Editing a minibinder, candidate by candidate

The target is a bacterial bifunctional deaminase-reductase C-terminal domain-containing protein.

Target sequence: MGKVQILAVLTMDGCQSSELCCKAYKELRLEDCGINKIRENALYHITPDYSISMLDEWRKSTTDICYLAEVTPEKADYINGLLRMRVVDEIILYTIPFIAGTGKRFFQSALPQGQWTLTSQKVYRNGVVRHIYKACV

Starting binder sequence: SLGEVEEAFEMHDEAVERGESVVAALRILKKLAEEDEKALEAIRERREEKEGDPILHLDYYPLYFHVKHQ

Backbone model:
């Protein structure tokens, strides 16, 4: 059975890292925090051209294929839609040690209320924390 | 080459039969299809040929869609 993952790099206050322009953020070097291995593990990188119903069918029917949606400003609404329709199996969350203070939060209103299971955590020396959450049945 | 495509189809069939990961076979097919339209067509034909076996053909549907819509 396949799985749909989202990969989010968020500030402590839940904003996308693309909202940050500071030099210190660029020096975090997320490639040293394993982010590229997550990207490489996925056979397909999802765009909004993938309908939600099609992804739901494929995640259930394909053998062990990983479909990754990486959070960007352009994909935020689409990915929140995946969450609302309960199509996301795992959330890979990189929390960076910044408060954006302004900007739009990635997690929108009206998401399904529910518990997620923490399956992996890693703390990096630069203050980045990675959590992997699995959707509860 | 079409010979490489056929080898990758066999890898996929074996992985499914053994309950092993199909990712290696699908990565090969994805690369071949991105480089060669004949490989993409072979994947489309394989999908249709195996349509009576839901397990085997379902992995090819996302592959064809992904390459076609890049």
């Amino acid at each position: 059975m396949g799985k749909v993952q989202i990969l989010a790099v968020l500030t402590m206050d839940g904003c996308q890292s693309s909202e940050l322009c500071c030099k210190a953020y660029k020096e975090l070097r997320l490639e040293d925090c394993g982010i590229n291995k997550i990207r490489e593990n996925a056979l397909y990188h999802i765009t909004p051209d993938y309908s939600i119903s099609m992804l739901d069918e494929w995640r259930k029917s394909t053998t062990d294929i990983c479909y990754l949606a990486e959070v960007t400003p352009e994909k935020a609404d689409y990915i929140n839609g995946l969450l609302r329709m309960r199509v996301v199996d795992e959330i890979i969350l990189y929390t960076i040690p910044f408060i954006a203070g302004t900007g739009k939060r990635f997690f929108q209103s009206a998401l399904p209320q529910g518990q997620w299971t923490l399956t992996s955590q890693k703390v990096y020396r630069n203050g980045v924390v990675r959590h992997i959450y699995k959707a509860c049945v | 080459s079409l010979g490489e495509v056929e080898e990758a189809f066999e890898m996929h069939d074996e992985a499914v039969e053994r309950g092993e990961s199909v990712v290696a076979a699908l990565r090969i097919l994805k690369k071949l299809a991105e480089e060669d339209e004949k490989a993409l067509e072979a994947i489309r034909e394989r999908r249709e040929e195996k349509e009576g076996d839901p397990i085997l053909h379902l992995d090819y549907y996302p592959l064809y869609f992904h390459v076609k819509h890049q």

All structures here are computer models, and all binding outcomes are predicted from them rather than measured.

Does Asp59Ile push the binder's affinity up or down from that of the template, meaning the best design so far?

Prediction: Down. In the starting design, Asp59 in the binder's fourth helix hydrogen bonds to the side chain and backbone of target Thr63 and rests against target Ile65. An isoleucine side chain cannot make those bonds, which may be why this candidate has no reliably modelled placement.

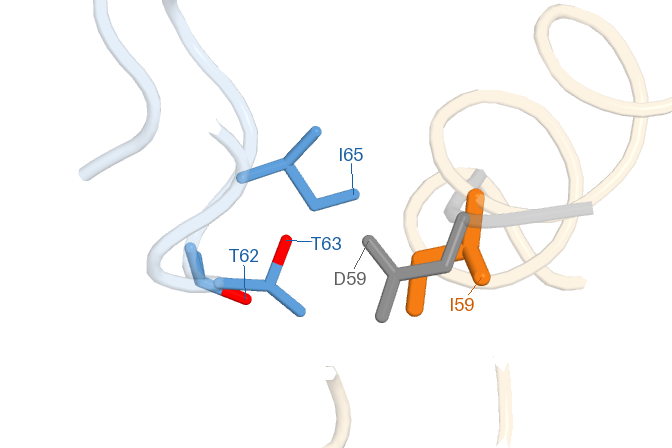
Asp59Ile near target Thr62, Thr63 and Ile65, with the old side chain gray, the new one orange and target residues blue. Throughout, dashed lines are the polar contacts of just the one model drawn; the text follows the consensus of the predictions, so the two can differ.

Does Val22Tyr leave the binder's affinity intact?

Prediction: No, affinity drops. Val22, in the binder's second helix, touches target Thr63 and makes a backbone hydrogen bond to target Asp64. Tyrosine bonds to the Thr63 backbone and reaches target Ile65, but binder Ser21 and Asp59 lose their hydrogen bonds to the same target loop. The large ring seems to make its contacts at its neighbours' expense.

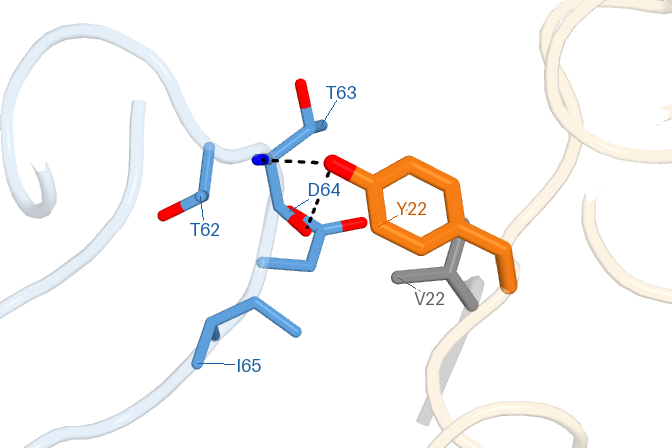
Val22Tyr beside target Thr62, Thr63, Asp64 and Ile65.

Suppose Arg27Asn + Leu63Phe were present. Would this be a poorer binder?

Prediction: Yes, a much poorer one. In the template, binder Arg27 reaches from the second helix to the backbone of target Glu40 and Asn41, while binder Leu63 in the fourth helix lies against target Tyr44. The candidate cannot be placed with confidence. Asparagine may be too short or phenylalanine too bulky, but their effects cannot be separated here.

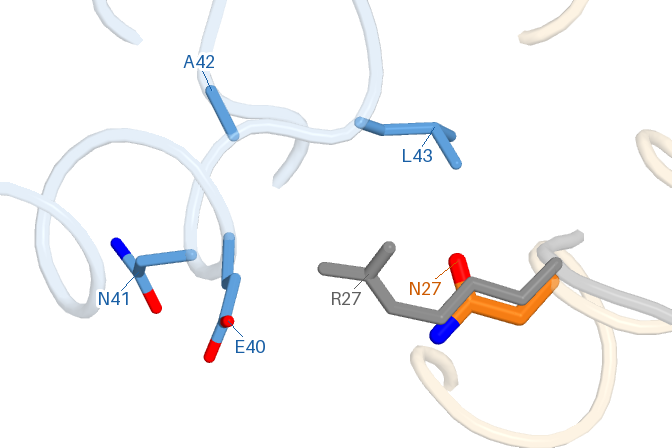
Arg27Asn, overlaid on the template's pose, with target Glu40, Asn41, Ala42 and Leu43.

How does Ser21Arg alter the interaction between binder and target?

Prediction: The interaction is greatly diminished. Ser21 sits in a binder loop and hydrogen bonds to target Asp64. Arginine might look like a natural partner for that acid, yet no dependable complex emerges. Perhaps this spot has room only for a small side chain.

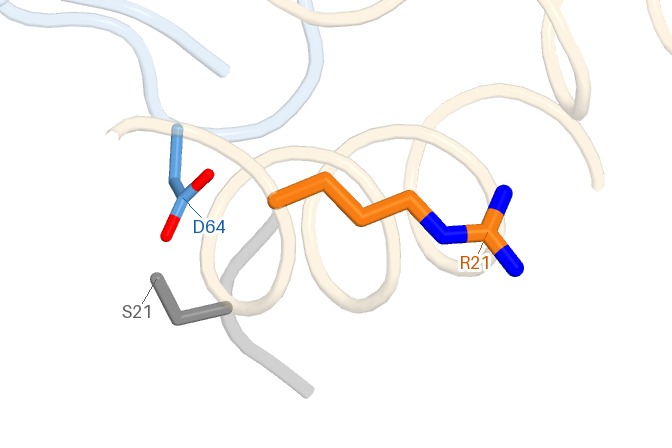
Ser21Arg, overlaid on the template's pose, with target Asp64.

Up, down, or flat: binding after Ser1Gly?

Prediction: Up. Neither serine nor glycine at the binder's amino terminus keeps a steady contact with the target, so the contacts do not explain the gain. Ser1Gly is carried forward into the template.

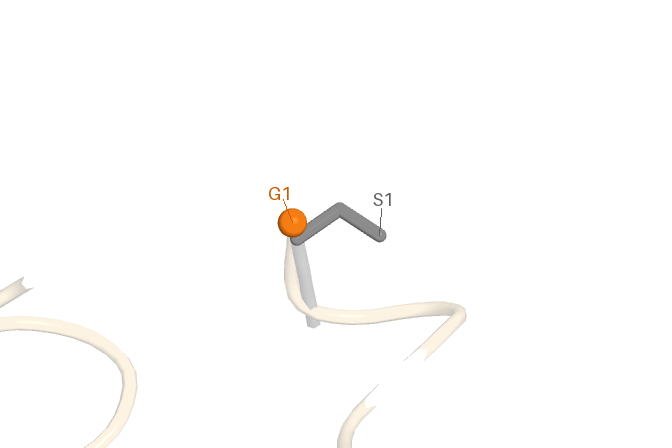
Ser1Gly, with no target residue close enough to draw.

Would you expect Lys30Leu + Asp59Leu to push affinity up or down?

Prediction: Down, by a lot. Lys30, in the binder's second helix, lies against target Tyr44, and binder Asp59 hydrogen bonds to target Thr63. Leucines remove both charges and the capacity for side-chain hydrogen bonding, and the model finds no convincing arrangement. Either edit, or both, could be responsible.

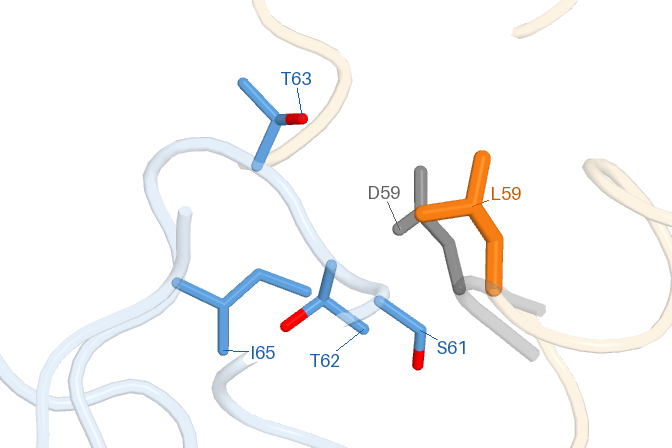
Asp59Leu near target Ser61, Thr62, Thr63 and Ile65.

Is affinity intact after Asp59Asn?

Prediction: No, affinity drops. Asparagine is nearly the shape of aspartate but uncharged. It keeps the hydrogen bonds to target Thr63, while its packing moves from target Thr63 and Ile65 to Thr62. Binder Leu63 gains contact with target Tyr44, but binder Val22 and Lys30 lose their packing against the target. Keeping the hydrogen bonds is apparently not enough in this template, and the cost may lie in the shifted packing.

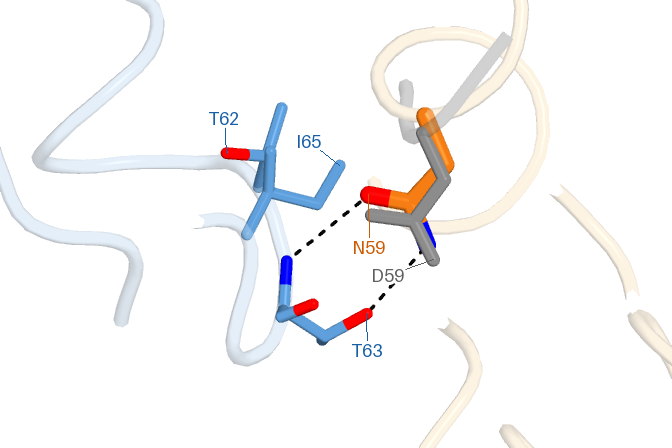
Asp59Asn with target Thr62, Thr63 and Ile65.

Suppose the binder carried Leu26Val + Leu63Val. Would it bind more poorly?

Prediction: Yes, far more poorly. Val26, in the binder's second helix, still meets target Leu43 and Ile65, and binder Val63 keeps the backbone hydrogen bond to target Tyr44. Binder Arg27 loses its bond to target Asn41, while binder Lys30 gains one to the backbone of target Leu43. These modest changes hardly explain so large a loss. Valine is shorter than leucine and less comfortable in a helix, which could matter at either position.

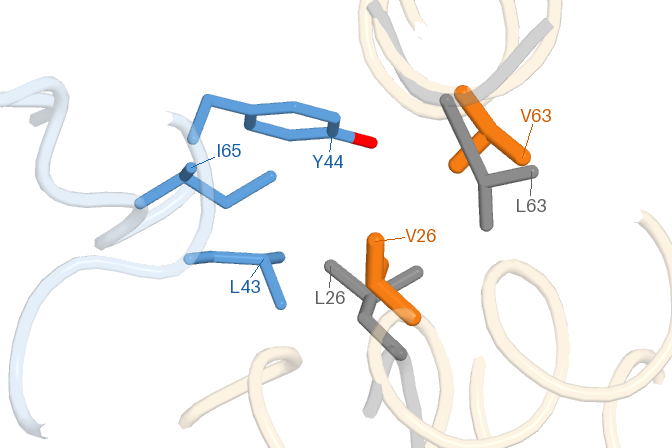
Leu26Val + Leu63Val with target Leu43, Tyr44 and Ile65.

What does Phe65Arg do to the interaction with the target?

Prediction: It is greatly diminished. Phe65, in the binder's fourth helix, nestles among target Asp49, Tyr50, Met54 and Trp58. With arginine there, the binder's position becomes uncertain. Despite the nearby acid, this patch is mostly aromatic and nonpolar, and probably suits a hydrophobic ring better than a charged group.

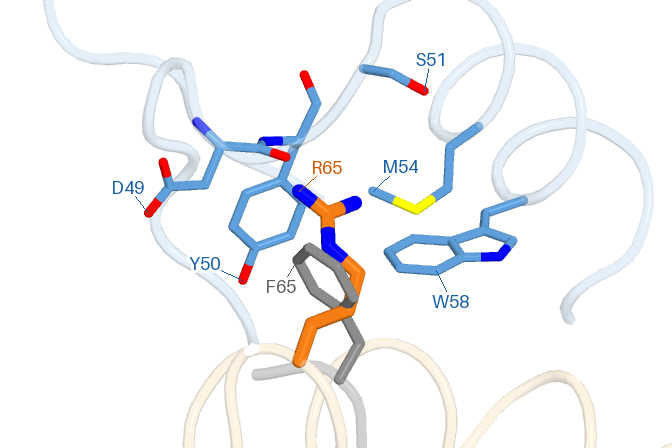
Phe65Arg, overlaid on the template's pose, with target Asp49, Tyr50, Met54 and Trp58.

Does Asp59Leu + Phe65His leave affinity intact?

Prediction: No, affinity drops sharply. Binder Leu59 gives up the hydrogen bonds to target Thr63 and only grazes target Tyr44. Binder His65 keeps target Tyr50 but loses Asp49, Met54 and Trp58. The backbone bond from binder Val22 to target Asp64 also disappears. Both edited sites lose contacts, so neither can take the blame alone.

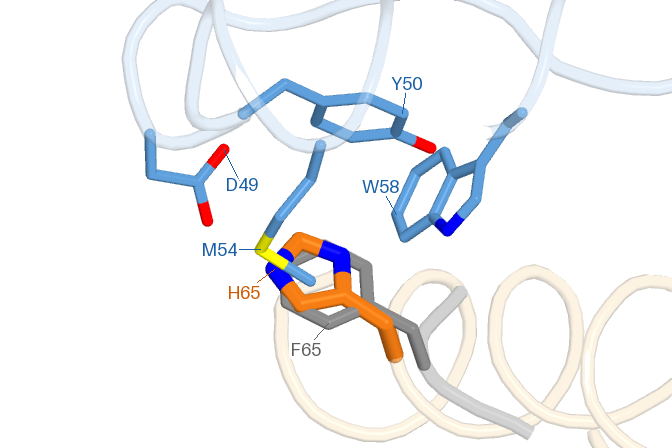
Phe65His among target Asp49, Tyr50, Met54 and Trp58.

With Glu51Lys + Pro62Ile in place, would this be a poorer binder?

Prediction: No, a much better one. Binder position 51 lies in a loop and has no lasting target contact before or after. Pro62, in the binder's fourth helix, touches target Tyr44, Trp58, Thr62 and Tyr67, whereas isoleucine keeps only Tyr44 and Trp58. The surroundings rearrange too. Binder Val22 takes over from Asp59 against target Ile65, and at target Tyr44, binder Lys30 loses its packing while binder Leu63 trades a backbone hydrogen bond for packing.

Isoleucine may fit the aromatic rings better, and removing proline may relax the helix, but the charge reversal at position 51 could also contribute. Both edits enter the template.

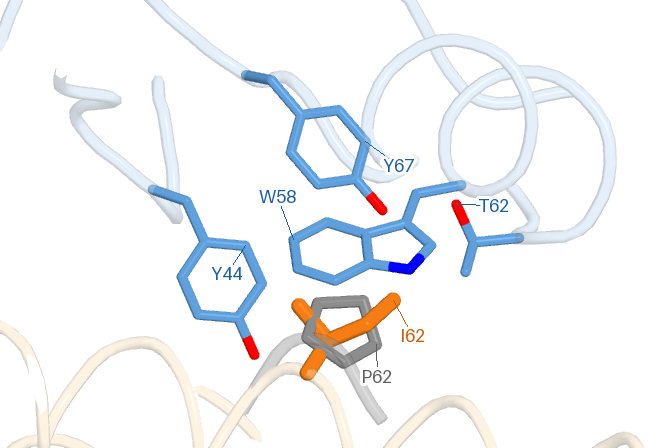
Pro62Ile with target Tyr44, Trp58, Thr62 and Tyr67.

How does Phe65Leu alter the interaction?

Prediction: The interaction is diminished. The binder's phenylalanine spans target Tyr50, Met54 and Trp58, while leucine reaches only Trp58. Binder Tyr61 also loses its contact with that tryptophan. Being hydrophobic seems insufficient here without the breadth of the phenyl ring.

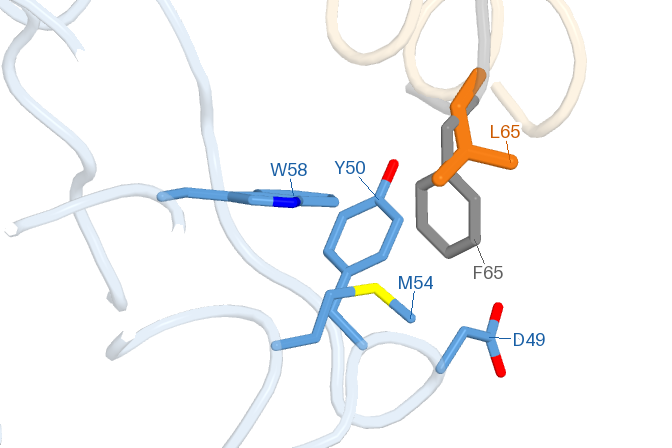
Phe65Leu among target Asp49, Tyr50, Met54 and Trp58.

Up, down, or flat: binding after Leu63Trp?

Prediction: Down, steeply. Binder Leu63 rests on target Tyr44 in the template, and with tryptophan the model settles on no trustworthy complex. Aromatic rings can stack favorably, but the indole is probably too large for this space.

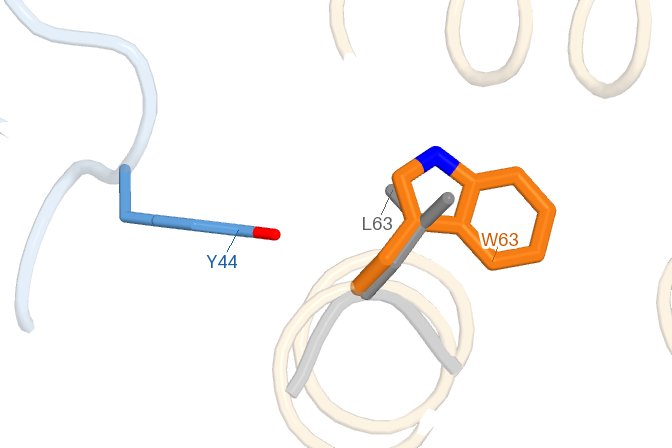
Leu63Trp beside target Tyr44.

In your view, does Ile62Phe move affinity up or down?

Prediction: Down, by a wide margin. Phenylalanine keeps isoleucine's contacts with target Tyr44 and Trp58 and adds target Tyr50 and Tyr67, so lost contacts do not explain the result. The ring may crowd a site that accommodates the more compact proline and isoleucine. Touching more of the target need not mean fitting it better.

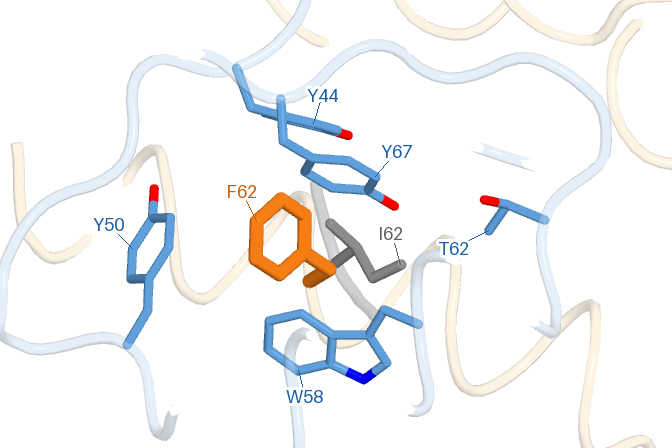
Ile62Phe among target Tyr44, Tyr50, Trp58 and Tyr67.

Does affinity stay intact with Tyr61Arg + His66Arg?

Prediction: No, it drops a long way. Both positions are in the binder's fourth helix. Arg61 exchanges tyrosine's packing against target Trp58 for a salt bridge with target Glu57. Arg66, like the histidine, touches target Tyr44 and hydrogen bonds to target Tyr50, and it also leans on the Tyr50 ring. A salt bridge may be poor compensation for aromatic packing, though neither edit is tested alone.

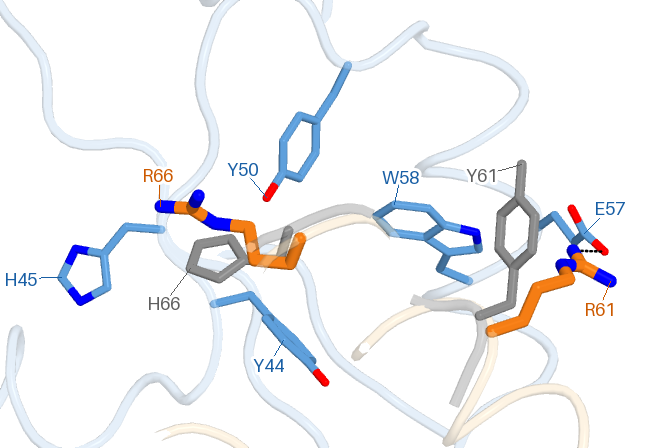
Tyr61Arg + His66Arg with target Tyr44, His45, Tyr50, Glu57 and Trp58.

Suppose Lys30Leu were the only edit to the template. Would the binder be poorer?

Prediction: Yes, much poorer. Binder Lys30 now only brushes target Leu43 and Tyr44, yet the leucine candidate has no well-defined position on the target. Such light contact does not account for the loss. Lysine's charge or its compatibility with water may be what matters.

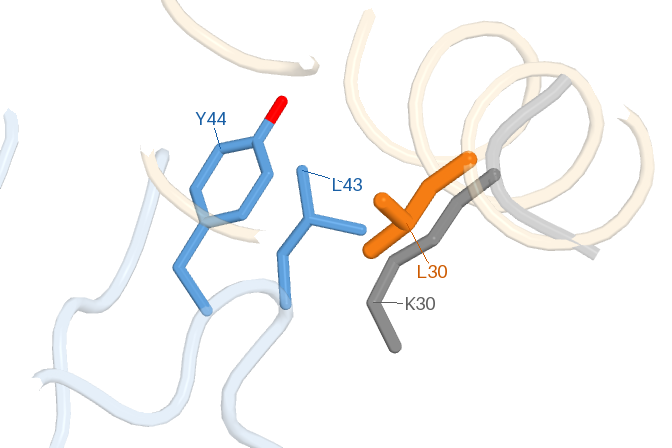
Lys30Leu, overlaid on the template's pose, with target Leu43 and Tyr44.

How does Leu63Asn change the interaction between binder and target?

Prediction: It is greatly diminished. A small polar amide replaces the hydrocarbon that covers target Tyr44, and the binder can no longer be placed reliably. Taken with the tryptophan result, this suggests that binder position 63 needs a nonpolar side chain of about leucine's size.

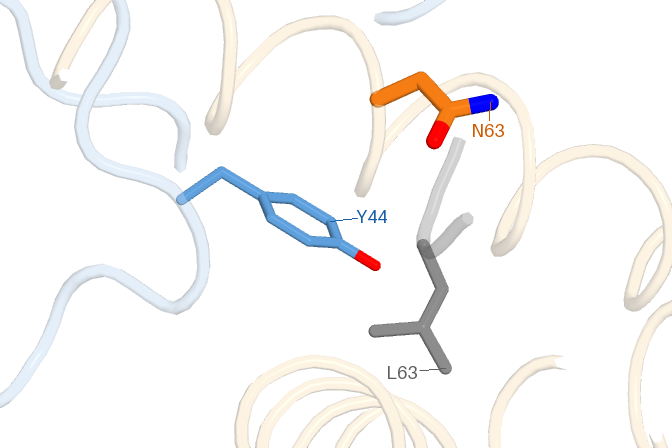
Leu63Asn, overlaid on the template's pose, with target Tyr44.

Up, down, or flat: binding after Asp59Asn on the present template?

Prediction: Up. Binder Asp59 no longer hydrogen bonds to target Thr63 in this template, and both it and asparagine merely skim target Tyr44, Thr62 and Ile65. Binder Ser21 loses its bond to target Asp64, so the contacts offer no clear reason for the gain. The same edit is unfavorable before Glu51Lys + Pro62Ile, which shows how an edit's predicted effect can depend on its background. Asp59Asn joins the template.

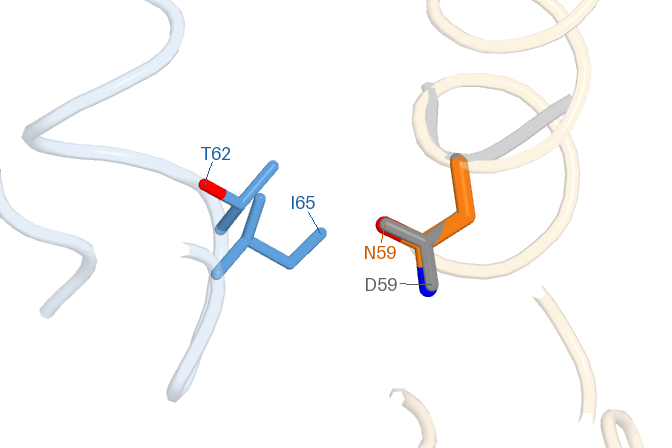
Asp59Asn near target Thr62 and Ile65.

Which way would you expect Lys30Glu to push affinity?

Prediction: Down, and far down. The binder's lysine lightly touches target Leu43 and Tyr44, and glutamate grazes only Leu43. Binder His69 gains contact with target Asp49, but binder Val23 parts from target Asp64 and binder Leu63 from target Tyr44. Since leucine also fares badly at position 30, lysine's positive charge or long reach may support the interface indirectly. The template keeps Lys30.

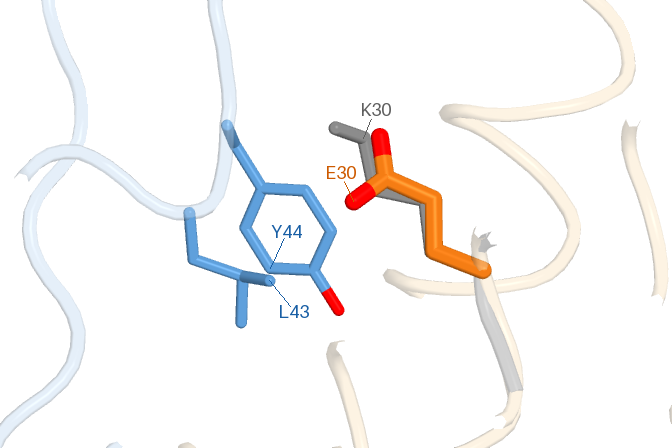
Lys30Glu near target Leu43 and Tyr44.

The best design overall carries Ser1Gly + Glu51Lys + Asp59Asn + Pro62Ile. It is predicted to bind far better than the starting design, and its interface is modelled with confidence.

Final binder sequence: GLGEVEEAFEMHDEAVERGESVVAALRILKKLAEEDEKALEAIRERREEKKGDPILHLNYYILYFHVKHQ

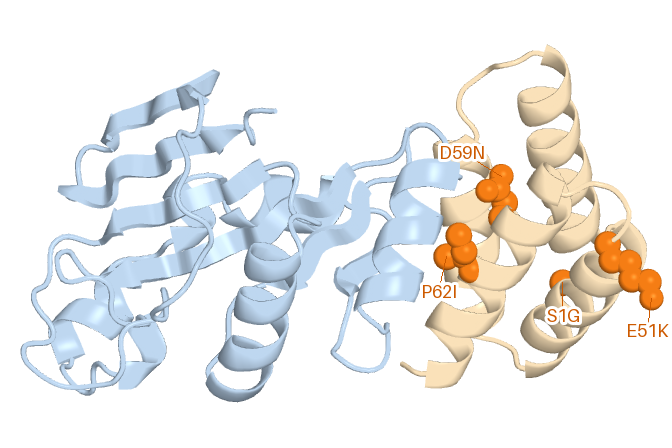
The whole final complex, with the target pale blue, the binder pale orange and the side chains that differ from the start as orange spheres.

The predictions favor a binder whose fourth helix covers target Tyr44, Tyr50, Met54 and Trp58 with closely sized side chains. That means phenylalanine at binder position 65 to span the patch, leucine at 63 against Tyr44, and a compact nonpolar residue such as isoleucine at 62 against Tyr44 and Trp58. Alongside them, binder Tyr61 lies on target Trp58, binder His66 touches target Tyr44 and His45 and hydrogen bonds to Tyr50, and binder Leu58 meets target Ser61 and Thr62.

In the binder's second helix, the favored design sets Val22 and Val23 against target Ile65 and Asp64, Leu26 against target Leu43, and the long Arg27 within bonding reach of the backbone of target Glu40 and Asn41. The evidence for binder positions 26, 27, 61 and 62 gaining from their particular residues rests wholly or partly on paired edits, as it does for 66, and positions 23 and 58 are never varied. The predictions also favor keeping binder Ser21 and Lys30, and a small polar residue at 59, with the choice of aspartate or asparagine depending on the background.

They argue against large rings at binder positions 22, 62 and 63, a polar amide at 63, a smaller or charged residue at 65, and leucine or glutamate at 30. Nor do they reward introducing arginine simply because a target acid lies nearby.